# Designing a minibinder against a META domain-containing protein

The target is a META domain-containing protein from Paracoccaceae: MTLRLAALAFALATLALPARADLAGEVPQVLRLQWSLAEVDGQPAGYPATFSLGDDGRISGQAPCNRYFGGVDGTLPDFRPTGLGATRMACDQLAQEQAYLTLLQGADRLTWSDCELHISGAGHFLVFRRPLD

The starting minibinder: EPEYDFEIEISPFESDGDDYYYVLIRLYDGDDEIEAAAAYLKDGDDLYYNIEEFKEELLELAEQ

Computed backbone of the complex, before any changes:
Amino acid sequence: MTLRLAALAFALATLALPARADLAGEVPQVLRLQWSLAEVDGQPAGYPATFSLGDDGRISGQAPCNRYFGGVDGTLPDFRPTGLGATRMACDQLAQEQAYLTLLQGADRLTWSDCELHISGAGHFLVFRRPLD
Amino acid sequence: EPEYDFEIEISPFESDGDDYYYVLIRLYDGDDEIEAAAAYLKDGDDLYYNIEEFKEELLELAEQ
Repeated sequence: MTLRLAALAFALATLALPARADLAGEVPQVLRLQWSLAEVDGQPAGYPATFSLGDDGRISGQAPCNRYFGGVDGTLPDFRPTGLGATRMACDQLAQEQAYLTLLQGADRLTWSDCELHISGAGHFLVFRRPLD
Repeated sequence: EPEYDFEIEISPFESDGDDYYYVLIRLYDGDDEIEAAAAYLKDGDDLYYNIEEFKEELLELAEQ
């Protein structure tokens, strides 16, 4: 049993906290974009996938066959997906989809810039990109 | 109008000393299954919260 005490007393601006985007913190707006998978372990991705992190701290996206979604533990850049679920459509890229979701489930770090989002963990490294505006 | 209903199956199991739940959620419109999702949730994950989130995702897909 874990007690999560997110009780914030706002009587005064007495807390000078380093803000981290997490469960109750701000998630940077740029992470809500639909980031497209570009590379896996330094090689061009062989299949399509997308990733977004919403304001509620939840993951969503399109894997090769199915939509997927789940929660996240940690404070960015610490990042551990939890409770990943997916729809159950069949397609010819299911093996690639399982590989992608397995890589994502093994993540422990997320970093980003204006143009790239990096997810890494368990000896693997994912690069996502967005189109220019 | 759609007549949405959910069928939820929860199957506990143990793997490598950890307890898990396999969750299968089916969305019906009347007698027709129109969407479904599955997940493996660890013991300690909030089953109720995750199931409600999955229901919302399925409803969004159904309304596309």

All structures and outcomes here are computed predictions, and none has been confirmed by experiment.

## Lysine in place of Ala37, leucine in place of Tyr40

How is the thermodynamic favourability of binding affected by lysine in place of Ala37 and leucine in place of Tyr40?

It is predicted to fall sharply. On the binder's third strand, Ala37 rests against target Phe69 and Tyr40 grazes target Leu84. The new design cannot be placed reliably on the target. A charge may sit poorly beside Phe69, but either substitution could be responsible.

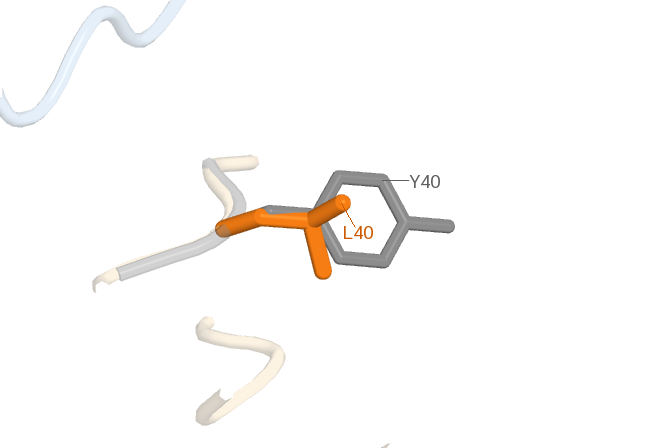
Leucine in place of Tyr40, overlaid on the earlier pose, with the old side chain gray, the new one orange and no target residue (otherwise blue) near enough to draw. In every panel, a dashed line is a polar contact in that particular model; only those that persist from model to model count as bonds in the text.

## Valine in place of Ala38

Is the design with valine in place of Ala38 a stronger or weaker binder than the running best?

Much weaker, as modelled. Ala38, on the third strand, forms a backbone hydrogen bond with target Ala86 and lies against target Arg88. With valine, no dependable binding arrangement emerges, suggesting that extra hydrophobic bulk is unwelcome beside this arginine.

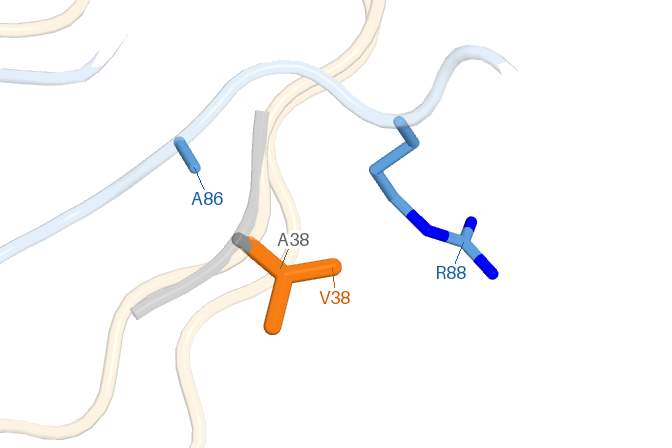
Valine in place of Ala38, overlaid on the earlier pose, with target Ala86 and Arg88.

## Glutamine in place of Asn50, isoleucine in place of Glu57

Are glutamine in place of Asn50 and isoleucine in place of Glu57 likely to harm binding?

Yes, severe harm is predicted. In the binder's helix, Asn50 brushes target Arg58 and Gly83, while Glu57 leans on target Phe69. Afterwards the binder's position is uncertain. Beta-branched isoleucine may suit this helical site poorly, though its effect cannot be separated from glutamine's.

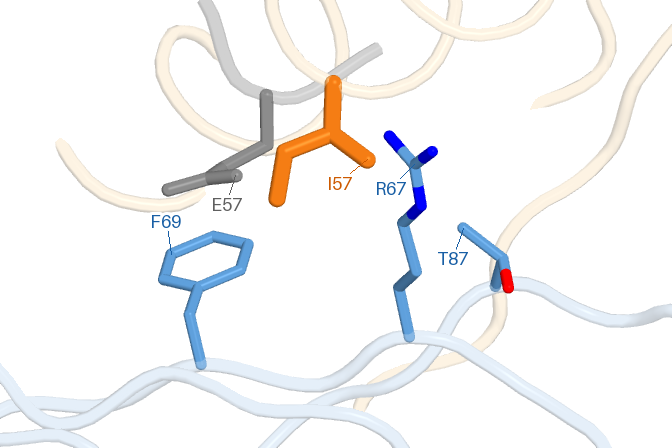
Isoleucine in place of Glu57, with target Arg67, Phe69 and Thr87.

## Leucine in place of Ala38, alanine in place of Leu58

If you tried leucine in place of Ala38 and alanine in place of Leu58, what would you anticipate for binding?

A steep predicted decline. Ala38 pairs with target Ala86 beside Arg88, and the helix's Leu58 only skims target Thr87. No convincing complex is found for this design. Leucine may repeat valine's problem at position 38, and shrinking Leu58 could loosen the binder's own core.

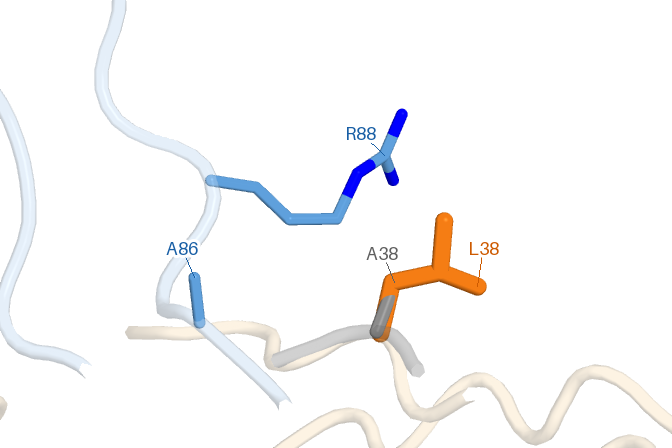
Leucine in place of Ala38, overlaid on the earlier pose, with target Ala86 and Arg88.

## Methionine in place of Phe54

Hypothetically, would methionine in place of Phe54 make binding worse or better?

Far worse, by prediction. Phe54 reaches from the helix to cover target Phe69 and Gly85, and methionine leaves the binder without a trustworthy placement. Glycine exposes a flat stretch of backbone, which a broad ring probably covers better than a flexible chain.

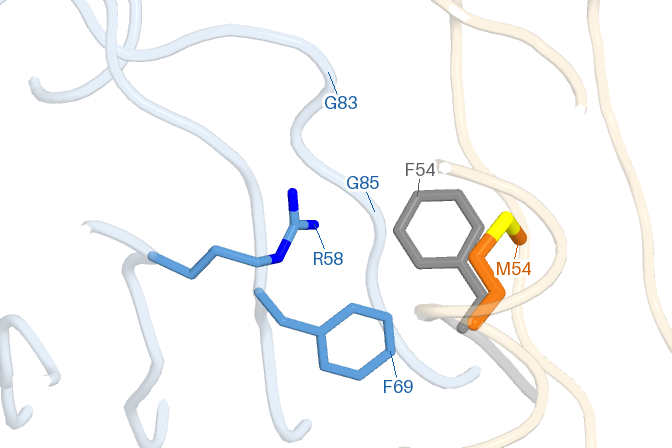
Methionine in place of Phe54, overlaid on the earlier pose, with target Arg58, Phe69, Gly83 and Gly85.

## Tryptophan in place of Phe54, aspartate in place of Glu57

Do tryptophan in place of Phe54 and aspartate in place of Glu57 reduce binding?

No, predicted binding increases, and this design becomes the running best. Trp54 keeps contact with target Phe69, moves from Gly85 to Gly83, and hydrogen-bonds to the latter's backbone, which a phenylalanine ring cannot do. Asp57 stays against Phe69 and adds a salt bridge to target Arg58.

Elsewhere, binder Tyr40 gains a backbone hydrogen bond with target Leu84, binder Ala36 loses one with target Arg88, and binder Leu41 leaves Gly83. The new polar contacts plausibly help, but neither substitution can be credited alone.

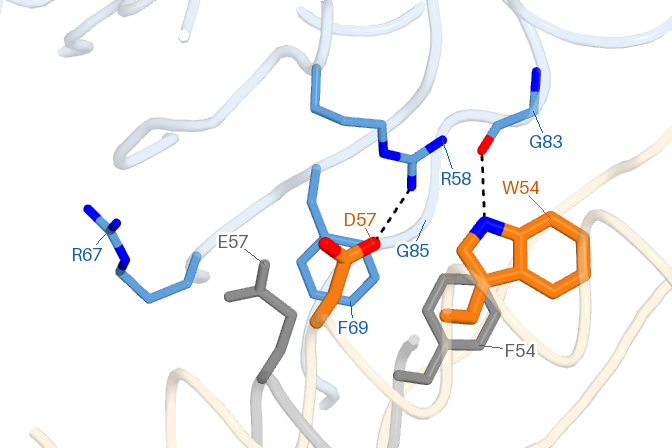
Tryptophan in place of Phe54 and aspartate in place of Glu57, with target Arg58, Arg67, Phe69, Gly83 and Gly85.

## Methionine in place of Ala39, isoleucine in place of Leu58

What happens to the favourability of binding with methionine in place of Ala39 and isoleucine in place of Leu58?

It drops greatly in the prediction. Ala39, on the third strand, lightly meets target Leu84 and Gly85, and Leu58 just reaches target Phe69. The new complex is too uncertain to read. Methionine may crowd the paired strands, or isoleucine may disturb the helix.

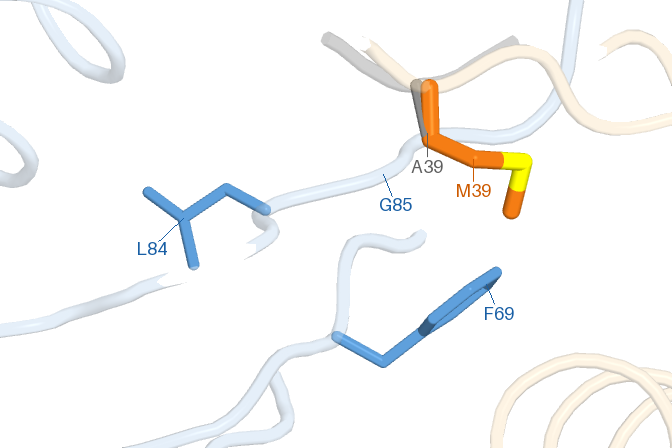
Methionine in place of Ala39, with target Phe69, Leu84 and Gly85.

## Aspartate in place of Ala38, valine in place of Leu61

With aspartate in place of Ala38 and valine in place of Leu61, is the binder stronger or weaker than the running best?

Stronger, as computed, so both substitutions are carried forward. Asp38 preserves the backbone bond to target Ala86 and the contact with target Arg88, and adds a salt bridge to that arginine. Complementary charge could explain why aspartate is accepted where valine and leucine are not.

In the helix, Val61 retains leucine's contact with target Arg67 and also meets Phe69, so it may contribute too. Binder Ala36 regains its backbone bond to Arg88, while binder Ala37 eases off Phe69.

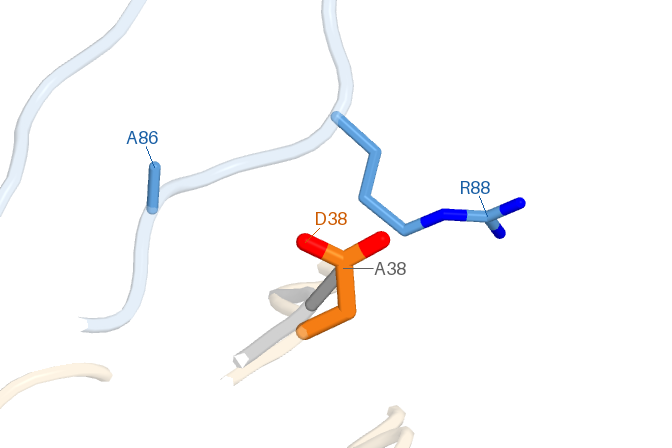
Aspartate in place of Ala38, with target Ala86 and Arg88.

## Leucine in place of Ala39, glutamate in place of Asp45

Is binding likely to suffer from leucine in place of Ala39 and glutamate in place of Asp45?

Yes, the predicted loss is large. Ala39 grazes target Leu84 and Gly85, whereas Leu39 presses on target Gly83. Binder loop position 45 makes only faint contacts either way, and binder Glu53 loses its salt bridge to target Arg58. A second setback with a larger residue at 39 suggests limited room, although neither design isolates that position.

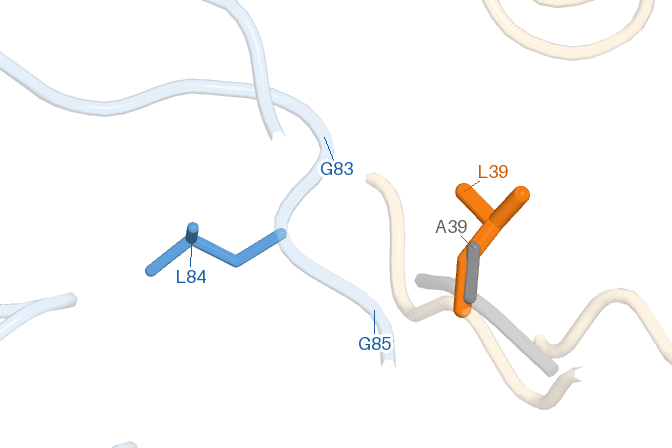
Leucine in place of Ala39, with target Gly83, Leu84 and Gly85.

## Lysine in place of Asp46, tryptophan in place of Asn50

What would you anticipate from lysine in place of Asp46 and tryptophan in place of Asn50?

A decline in modelled binding. Asp46, in a binder loop, touches target Pro18, bonds to Ala19 through the backbone and forms a salt bridge with Arg20. Lys46 keeps only Pro18. Where Asn50 hardly reaches target Arg58, Trp50 spreads over target Gly70, Gly71, Thr82 and Gly83, and the binder shifts. The added packing may not repay the charge reversal near Arg20.

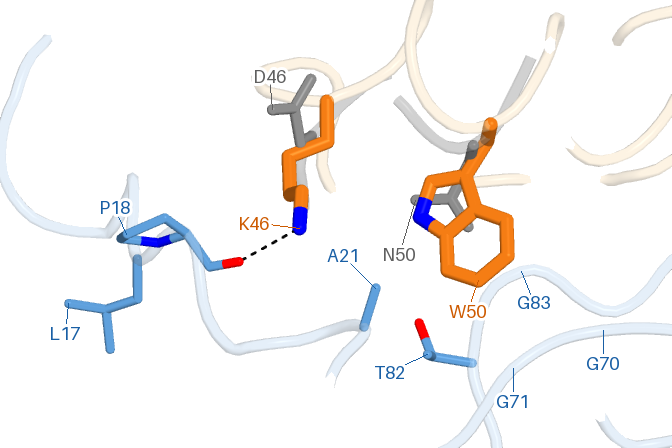
Lysine in place of Asp46 and tryptophan in place of Asn50, with target residues including Pro18, Gly70, Gly71, Thr82 and Gly83.

## Leucine in place of Glu53, asparagine in place of Asp57

Would leucine in place of Glu53 and asparagine in place of Asp57 make binding worse or better?

Neither, by prediction, so the running best stands. Both helix positions give up salt bridges to target Arg58. Leu53 still lies against that arginine and adds target Gly70, while Asn57 stays on target Phe69. New links, from binder Tyr49 to Arg58 and binder Asp45 to target Arg80, may compensate.

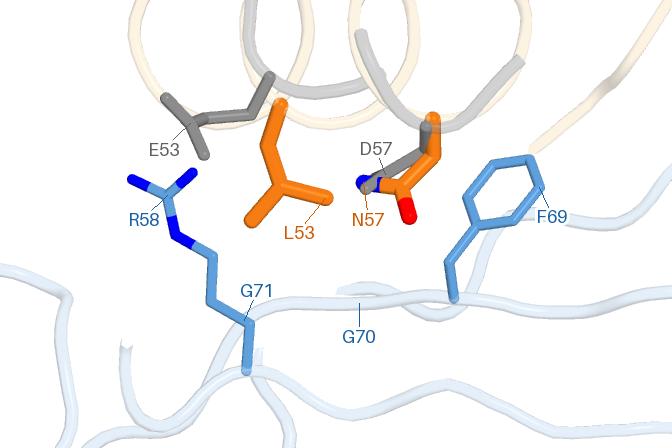
Leucine in place of Glu53 and asparagine in place of Asp57, with target Arg58, Phe69, Gly70 and Gly71.

## Leucine in place of Ala37

Does leucine in place of Ala37 reduce binding?

No, computed binding improves, making this the running best. Ala37 only skims target Phe69, Ala86, Thr87 and Arg88, whereas leucine settles onto target Gly85 and Ala86, probably filling space that alanine leaves empty. Binder Asp45 also gains a salt bridge to target Arg80, though it nears the like-charged target Asp73. The gain comes despite binder Trp54 losing its hold on target Gly83.

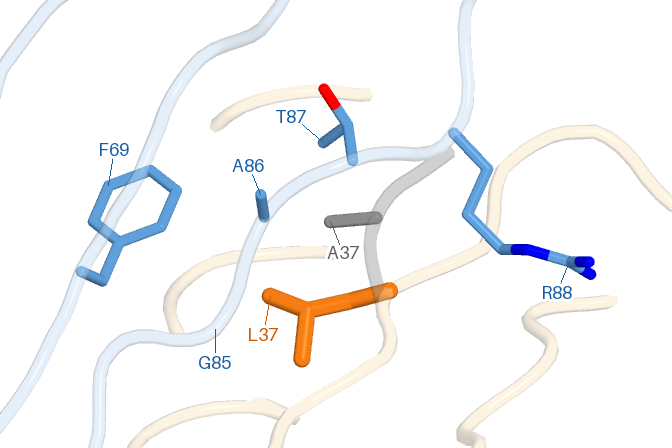
Leucine in place of Ala37, with target Phe69, Gly85, Ala86, Thr87 and Arg88.

## Phenylalanine in place of Tyr49

How does phenylalanine in place of Tyr49 affect the favourability of binding?

It is essentially unaffected in the model, and tyrosine stays. Tyr49 extends from the helix onto target Arg20, while phenylalanine only brushes target Arg20 and Arg58. The hydroxyl and the closer contact appear to add little.

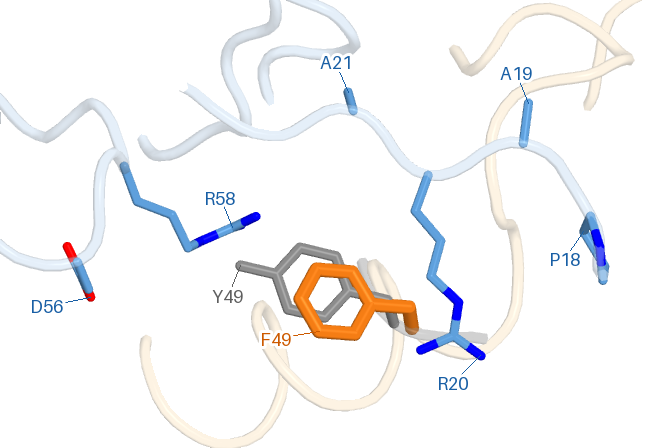
Phenylalanine in place of Tyr49, with target residues including Arg20, Asp56 and Arg58.

## Histidine in place of Arg26

Is the design with histidine in place of Arg26 a stronger or weaker binder than the running best?

It is predicted to be about on par, and is not kept. Arg26, on the second strand, puts a positive charge near target Arg88, while histidine has no lasting target contact. Any repulsion relieved is probably minor.

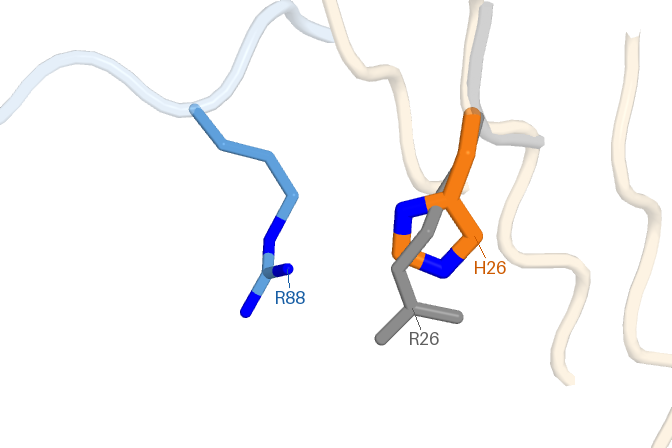
Histidine in place of Arg26, with target Arg88.

## Tryptophan in place of Leu37, leucine in place of Tyr48

Are tryptophan in place of Leu37 and leucine in place of Tyr48 likely to be harmful?

Yes, much weaker binding is expected. Trp37 keeps leucine's contacts with target Gly85 and Ala86 and adds Phe69 and Thr87, while binder Asn50 loses a hydrogen bond to target Arg58. Helix position 48 has no consistent target contact in either form. The contacts do not explain so large a loss; tryptophan may strain the fit, or Tyr48 may support the binder's fold.

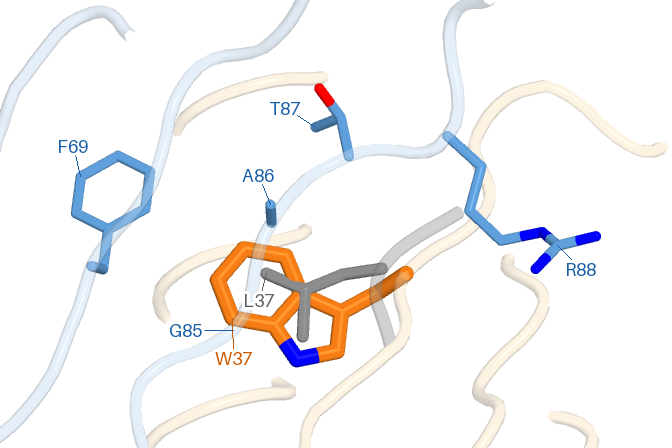
Tryptophan in place of Leu37, with target Phe69, Gly85, Ala86, Thr87 and Arg88.

## Valine in place of Ala36

If you tried valine in place of Ala36, what outcome would you anticipate?

Essentially no change in predicted binding, so alanine remains. Both residues lie against target Arg88 and bond to its backbone, though with valine, binder Leu24 loses touch with that arginine. This third-strand position seems to work mainly through its backbone.

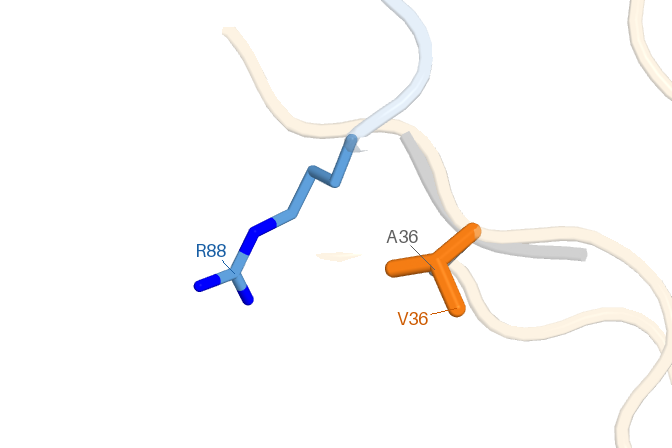
Valine in place of Ala36, with target Arg88.

## Threonine in place of Asp45

Hypothetically, would threonine in place of Asp45 make this binder worse or better?

Neither, as modelled, and aspartate is retained. Asp45 touches target Thr82 and forms a salt bridge with target Arg80, but sits near target Asp73. Threonine merely grazes Thr82. Losing an attraction and a repulsion together may roughly cancel out.

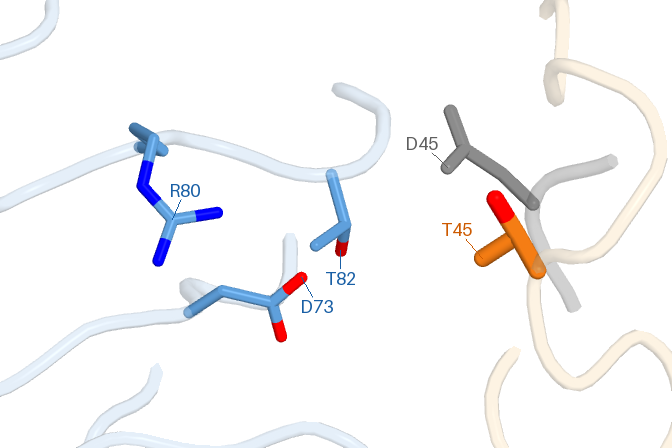
Threonine in place of Asp45, with target Asp73, Arg80 and Thr82.

## What this target wants from a binder

The best design overall: EPEYDFEIEISPFESDGDDYYYVLIRLYDGDDEIEALDAYLKDGDDLYYNIEEWKEDLLEVAEQ

It carries Leu37, Asp38, Trp54, Asp57 and Val61, and is predicted to bind far better than the start, with a confidently modelled interface.

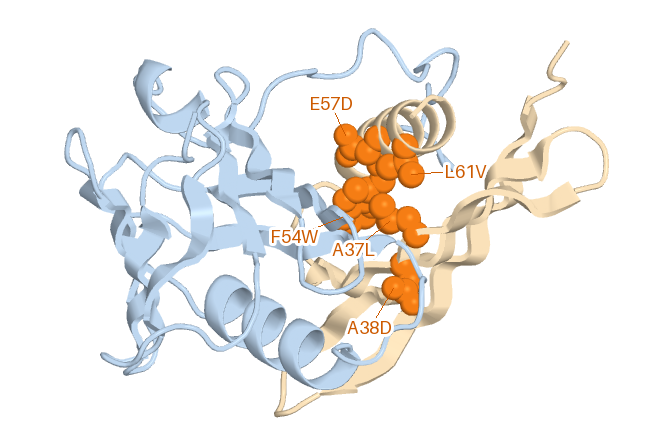
The final complex, with the target pale blue, the binder pale orange and side chains that differ from the start as orange spheres.

The predictions favour a binder strand whose positions 36 and 38 pair with the backbone of target Arg88 and Ala86. Position 37 prefers a medium hydrophobic side chain over target Gly85 and Ala86, and leucine there is the only substitution that helps when made alone. Position 38 appears to prefer an acid facing Arg88, and position 39 a small residue.

On the helix, they favour an aromatic ring at 54 over target Phe69 and Gly85; in the final design, Trp54 also hydrogen-bonds to the backbone of Phe69. A short polar residue at 57 and a compact hydrophobic one at 61 add to the packing around that target residue. Binder positions 26, 45, 49 and 53 accept some variation.

The predictions argue most directly against valine at 38 and methionine at 54. Less certainly, because the substitutions come in pairs, they discourage lysine or tryptophan at 37, leucine at 38, bulk at 39, a positive charge at 46, isoleucine at 57, and replacing Asn50 or Leu58.